Nanobody variants against a Bacteroidota plasmid stabilization system protein

Target sequence: MEIILVWSQLAERQLRSIYDYYYVKASPSVAKKLTNRIVRKVSILEENPLIGQKEELLVDYTEDYRYLVEGNYKIVYWIQKQTITIAAIFDCRQNPVEMKNIT

Starting nanobody sequence: EVQLVESGGGLVQPGGSLRLSCAASGFNSSILSMGWFRQAPGQEREFVALIANFISYTDYSDSARGRFTISRDNAKNTVYLQMNSLKPEDTGVYFCAANDDVYDTDVGSFDYWGQGTQVTVSS

The two are predicted to dock like this:
């Protein structure tokens, strides 16, 4: 079974925003380590698509929304057949209402 | 062990085009981007282009932007550099390189390098 992993434009912009933020607020080294860990965490889904927890805030949608956590970040994805779409990356301390805007 | 093998270099007239290929093998999960650097005689290696492995991010040097396009064929584990509107200033050895960072274009962040392929642009 071949798994296709796709990043949404929103998720890619959020990853870059995280990098740019920590590059300035901490250091290039911190920004690199964090974004590298996020990308590697996401890559695990190619072997284990269902490893994430179901996302209760999005249970009313047809798609099977799940999430992974890396540090302070929640990585929201959904699964349809053999395709995994990385929908968004949120700070875990973020307002839950904002997360529903990805739908 | 990571191995990078470049091909596609050659002699071309100004205004011409070349497509470089970098065949990769032995990749491990720590490699997050690949790129192209070039080195003219008596110069330091300079960044040309970068493509991330898992997201659709690319970056280019100012001299490459608009003329060169980096791309990837995941089925072949191959990265390409399409070079258009070539100028004599583009002459040099072009190296493929691999990086364990998503965005970093600094030459020092690239741990794996090919042997290089010569590109010569002259009338």
């Amino acid at each position: 079974m071949e798994i296709i992993l796709v990043w949404s434009q929103l998720a890619e912009r959020q990853l870059r925003s995280i990098y740019d933020y920590y590059y300035v607020k901490a250091s290039p080294s911190v920004a690199k380590k964090l974004t590298n860990r996020i990308v590697r965490k996401v890559s695990i889904l190619e072997e284990n698509p269902l490893i994430g927890q179901k996302e209760e805030l999005l249970v009313d949608y047809t798609e099977d929304y799940r999430y992974l956590v890396e540090g302070n970040y929640k990585i929201v994805y959904w699964i349809q057949k053999q395709t995994i779409t990385i929908a968004a990356i949120f700070d875990c301390r973020q307002n839950p209402v904002e997360m529903k805007n990805i739908t | 062990e990571v191995q990078l093998v470049e091909s596609g270099g050659g002699l071309v007239q100004p205004g011409g085009s070349l497509r470089l290929s970098c065949a990769a093998s032995g990749f491990n999960s720590s490699i997050l981007s690949m790129g192209w650097f070039r080195q003219a005689p008596g110069q330091e290696r300079e960044f040309v282009a970068l493509i991330a492995n898992f997201i659709s991010y690319t970056d280019y040097s100012d001299s490459a932007r608009g003329r060169f396009t980096i791309s990837r064929d995941n089925a072949k584990n191959t990265v390409y550099l399409q070079m258009n509107s070539l100028k004599p200033e583009d002459t040099g050895v072009y190296f493929c390189a691999a990086n364990d960072d998503v965005y970093d274009t600094d030459v020092g962040s690239f741990d794996y390098w090919g042997q290089g392929t010569q590109v010569t642009v002259s009338s």

The site was a mostly helical surface bordered by a strand. From the binder's CDR1, S30 and L32 met target R40. In CDR2, F54 and I55 lay against target W7, E12, V39 and S43. CDR3 ran along target K32, N36 and V39, with binder Y103 reaching across to target L15, R16 and Y19. All structures and binding outcomes here were computed, and none was measured. Each variant was made from the reference, the best design so far, and compared with it.

1. S56Y with Y57Q left predicted affinity far below that of the reference. In CDR2, S56 had hydrogen-bonded to target E12, and Y57 to target R16. The variant could not be placed reliably, so disruption of these bonds was only a possible cause.

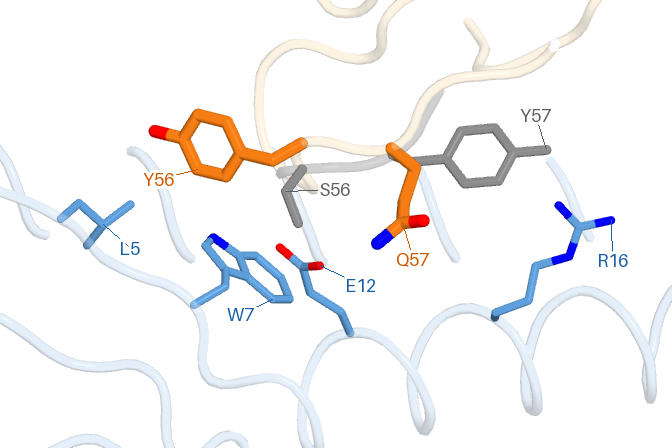
Binder S56Y and Y57Q on the earlier pose near target L5, W7, E12 and R16, with old side chains gray, new ones orange and target residues blue. Only one of the repeated predictions is pictured each time, with dashes for its possible hydrogen bonds; some don't hold up in repeat predictions, and the text doesn't count them.

2. Following S29W and S30R, the binder was expected to bind about as tightly as the reference, and neither change was kept. In CDR1, S29 had only grazed target R40, whereas W29 rested on target S43, I44 and E47. R30 lost the serine's backbone hydrogen bond to target R40, so gains and losses may have cancelled.

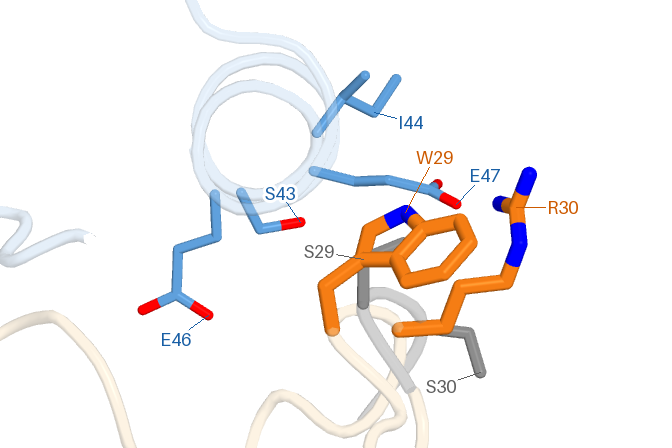
Binder S29W and S30R near target S43, I44, E46 and E47, with the old binder laid onto the new pose.

3. Under Y57R, the modelled interface became weaker. A hydrogen bond to target R16 gave way to a positive charge beside that arginine, and binder S56 lost its bonds to target E12. Repulsion probably contributed.

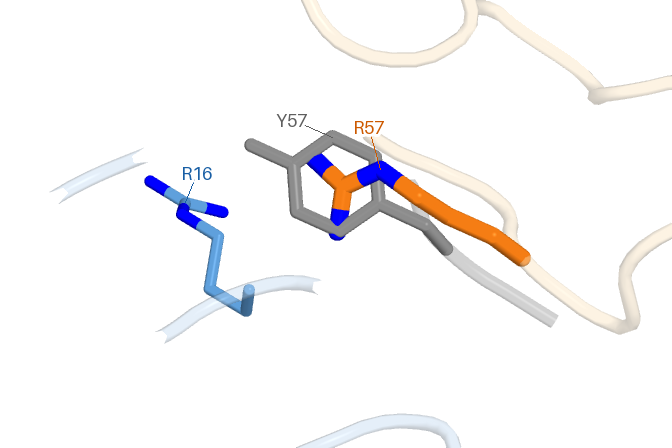
Binder Y57R beside target R16.

4. Between the S29G, Y103D variant and the reference, the better predicted binder was the reference, by far. Binder S29 had made little contact, but Y103 had nestled among target L15, R16, Y19 and T35 and hydrogen-bonded to the R16 backbone. No dependable pose emerged. A small, charged aspartate seemed a poor substitute for that ring, although the glycine could also have mattered.

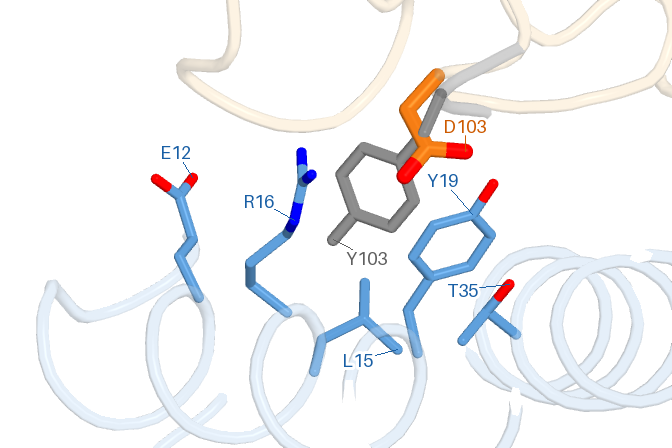
Binder Y103D on the earlier pose, among target E12, L15, R16, Y19 and T35.

5. With Y57E and D104E in place, the binder was predicted to fall far short of the reference. Binder Y57 had bonded to target R16, and D104 in CDR3 had formed a salt bridge with target K32. Glutamate might have suited both partners by charge, but the pose was too uncertain to explain the loss.

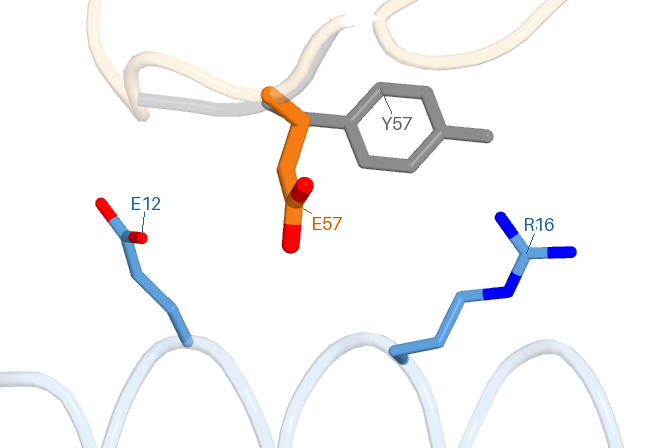
Binder Y57E on the earlier pose, near target E12 and R16.

6. For D101T with D104W, computed binding was much worse than the reference's. Both CDR3 aspartates had touched target K32, and D101 had hydrogen-bonded to target N36. The new contacts were unresolved, but removing two negative charges beside a lysine was a plausible cost.

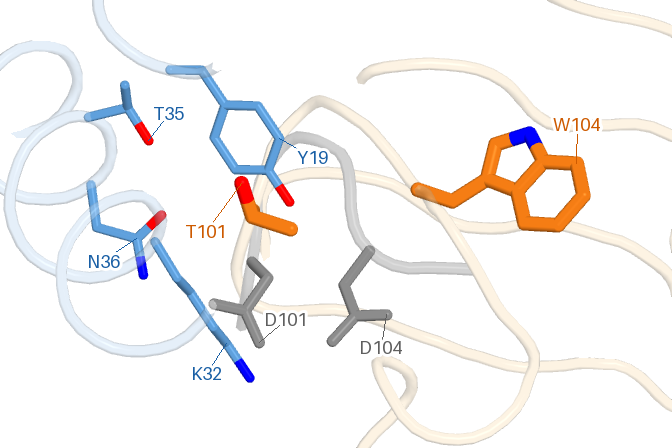
Binder D101T and D104W near target Y19, K32, T35 and N36.

7. F54L with V102G left predicted affinity about level, and the reference stood. Binder F54 had leaned on target V39 and S43, while L54 met target W7, E12 and L15 in a different pose. G102 gave up most of the valine's contact with target N36 and V39, a loss the leucine may have offset.

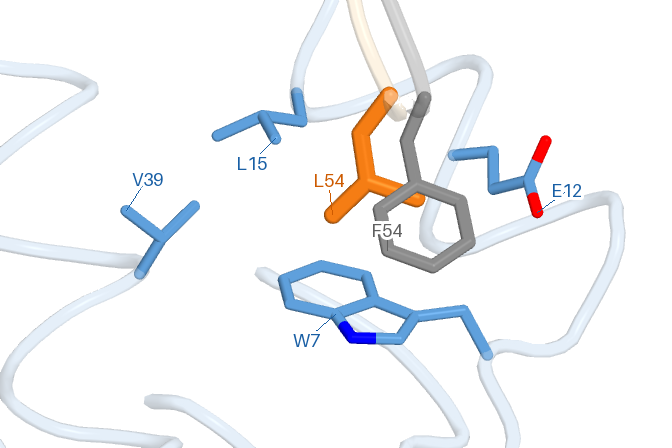
Binder F54L near target W7, E12, L15 and V39, with the old binder laid onto the new pose.

8. Following F54Y and D101Y, the binder was expected to hold the target about as tightly as the reference, which was retained. Y54 still touched target V39 but lost the backbone bond to target W7. Y101 traded a hydrogen bond to target N36 for packing along target K32 and K33, perhaps enough to compensate.

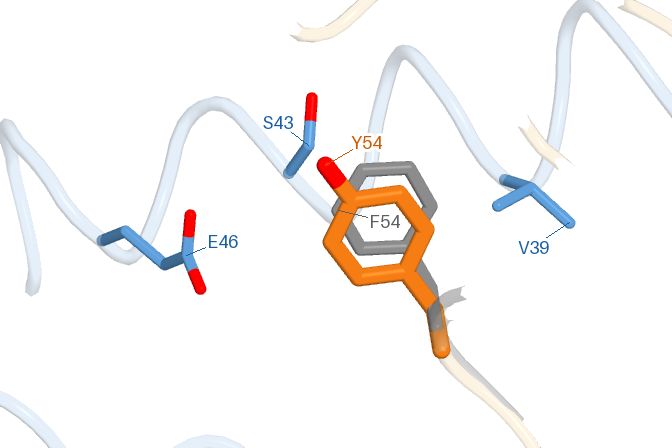
Binder F54Y near target V39, S43 and E46.

9. Under L32Q and Y103I, the predicted interface became far weaker, with no trustworthy pose. Binder L32 had lain against target N36 and R40, and Y103 against the patch around target Y19. Added polarity at the first position, loss of the ring at the second, or both could have been responsible.

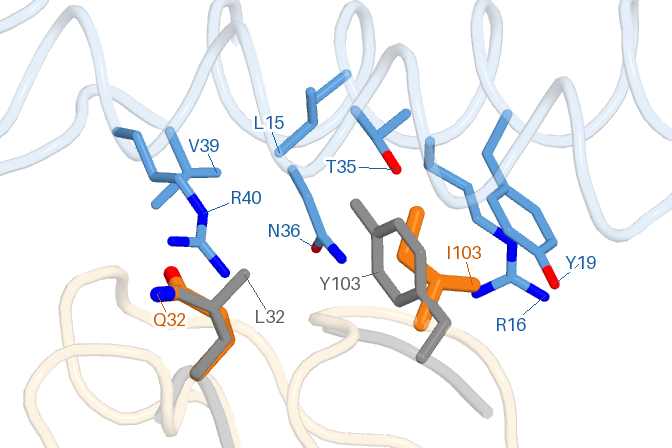
Binder L32Q and Y103I with target L15, R16, Y19, T35, N36, V39 and R40.

10. Of the Y103M variant and the reference, the reference was the better binder in the prediction. Methionine's contacts could not be established. It is hydrophobic but lacks tyrosine's flat ring and the hydroxyl able to bond to the target R16 backbone, so this single change suggested that hydrophobicity alone was not enough.

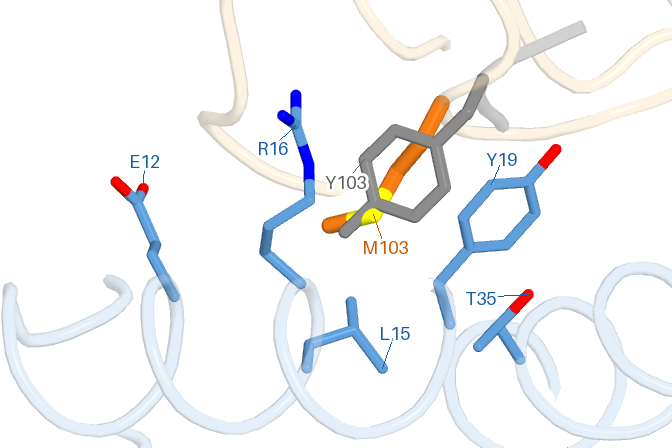
Binder Y103M among target E12, L15, R16, Y19 and T35.

11. With S30E and I55Y in place, the modelled binder underperformed the reference. E30 kept the backbone bond to target R40, and Y55 added target L15 to the existing W7 and E12 contacts. These contacts did not explain the decline, although elsewhere binder D104 ceded its salt bridge with target K32 to binder D100.

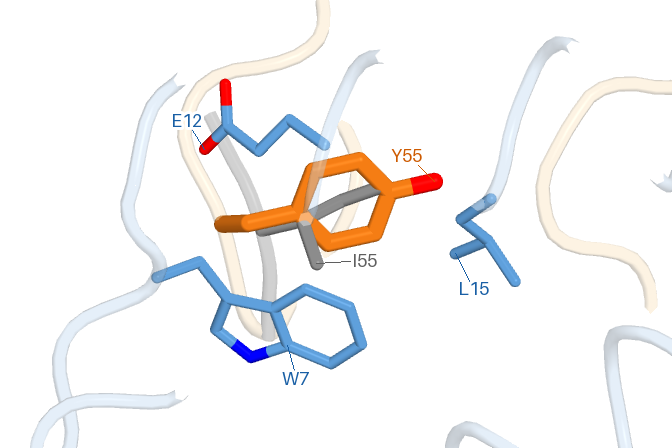
Binder I55Y beside target W7, E12 and L15.

12. For I55L, computed binding was far better, and the variant became the reference. Isoleucine had sat against target W7 and E12. In a shifted pose, leucine lay on target L15, R16 and Y19 and made a backbone hydrogen bond to R16. Binder S29 gained bonds to target S43 and E46, while binder S30 and F54 lost their backbone bonds. Leucine branches farther from the backbone than isoleucine, which may have let it fit this helical patch.

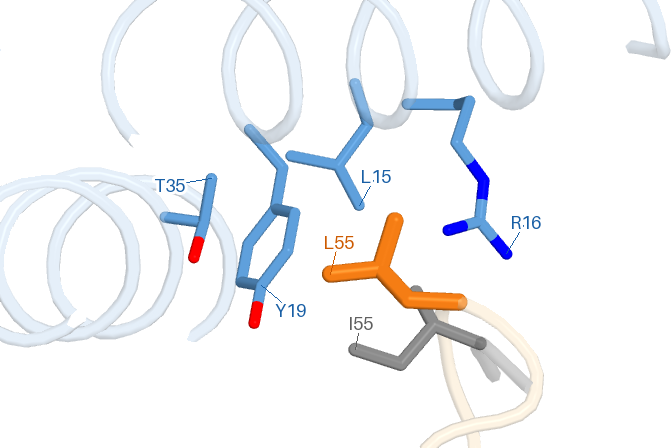
Binder I55L near target L15, R16, Y19 and T35, with the old binder laid onto the new pose.

13. S29P lowered predicted affinity relative to the new reference. Proline still touched target E46 but lost the serine's hydrogen bonds to target S43 and E46, probably because it has neither a hydroxyl nor a backbone NH.

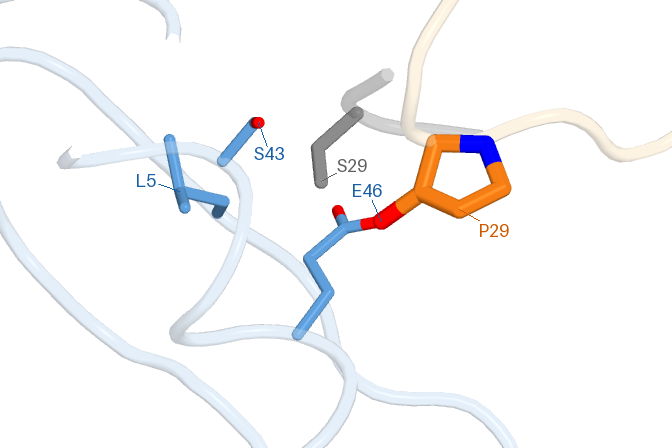
Binder S29P near target L5, S43 and E46.

14. Following F54G and L55I, the binder was expected to bind much less tightly. Binder F54 had covered target W7, L15 and V39, whereas glycine made only a backbone bond to W7. I55 left the patch around target Y19 for W7, and binder S29 lost its bonds as the pose moved. Both the missing ring and the reversion could have contributed.

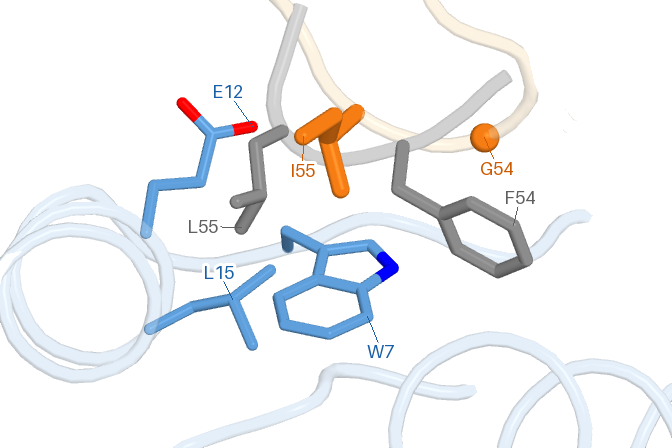
Binder F54G and L55I near target W7, E12 and L15, with the old binder laid onto the new pose.

15. Under F54W and Y57F, the modelled interface was about as strong as before, and neither change was kept. The pose shifted, and W54 left target W7 and L15 for L5, S43 and E46, retaining V39 and hydrogen-bonding to E46. This may have balanced the loss of binder Y57's bond to target K32, its partner in the reference, and of binder S29's bonds.

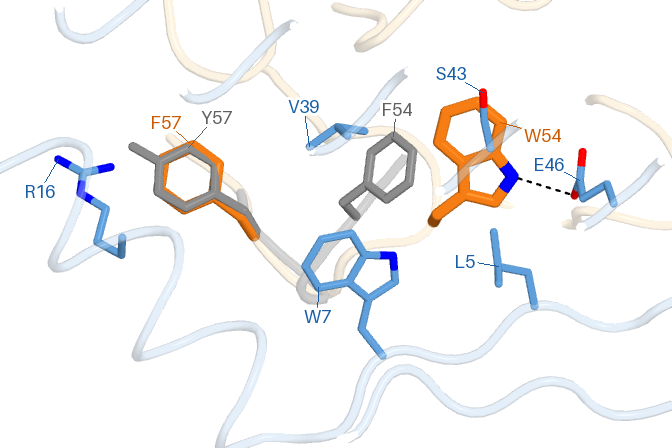
Binder F54W and Y57F near target L5, W7, R16, V39, S43 and E46, with the old binder laid onto the new pose.

16. Between the D101H variant and the reference, the prediction favored the reference. The aspartate had hydrogen-bonded to target N36, which histidine only brushed. The pose moved and binder S29 lost several contacts, suggesting that a change in CDR3 could unsettle CDR1.

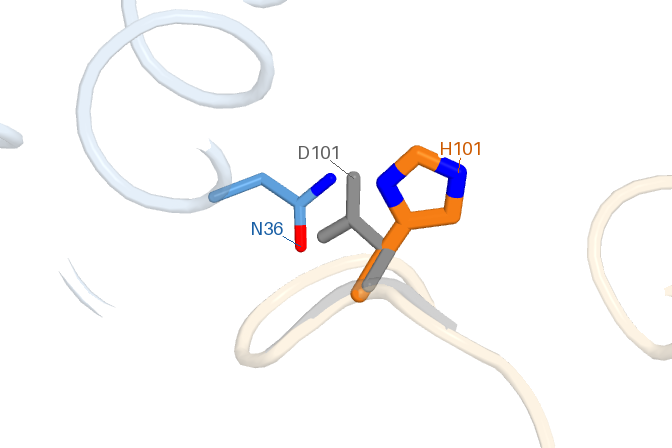
Binder D101H beside target N36, with the old binder laid onto the new pose.

17. With S29F and V102L in place, the binder was predicted to outbind the reference, and both changes were kept. F29 retained the backbone bond to target E46 and exchanged the serine's other bonds for packing against target I3, L5, S43, L45, E46 and I84. L102 preserved valine's backbone bond to target N36 and its contact with V39, while binder D101 gained a salt bridge to target R40. Covering a largely hydrophobic patch with the ring was a plausible benefit, but neither change was tried alone.

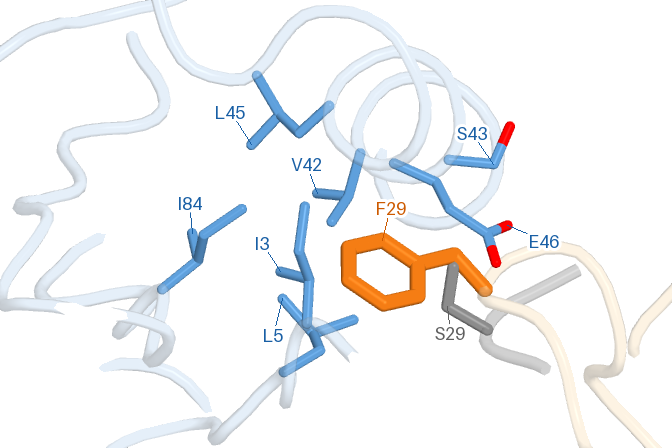
Binder S29F among target I3, L5, V42, S43, L45, E46 and I84.

The best design carried S29F, I55L and V102L. Its predicted binding was far better than the starting nanobody's, and its interface was modelled with moderate confidence.

Final sequence: EVQLVESGGGLVQPGGSLRLSCAASGFNFSILSMGWFRQAPGQEREFVALIANFLSYTDYSDSARGRFTISRDNAKNTVYLQMNSLKPEDTGVYFCAANDDLYDTDVGSFDYWGQGTQVTVSS

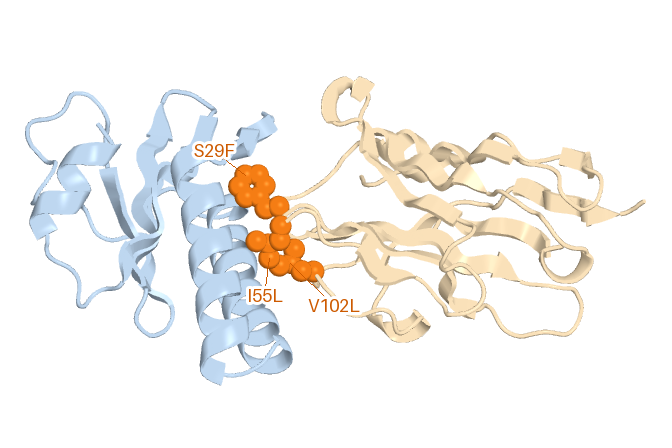
The final complex, with the target pale blue, the binder pale orange and the S29F, I55L and V102L side chains as orange spheres.

The predictions favored hydrophobic packing supported by polar contacts. The clearest preference was for leucine over isoleucine at binder position 55, against target L15, R16 and Y19. Phenylalanine at 29, on the target's I3, L5 and I84 patch, was favored together with leucine at 102, on target V39. Binder position 54 appeared to need a sizeable hydrophobic or aromatic side chain, accepting leucine, tyrosine and tryptophan in paired changes. Tyrosine was preferred at 103, and an aromatic ring at 57. Binder D100 and D101 supplied negative charge beside target R40, with binder L32 packed nearby.

The predictions argued against arginine at binder position 57, proline at 29, histidine at 101 and methionine at 103. Every variant that replaced binder L32, S56 or D104 also fared much worse, although each carried a second change.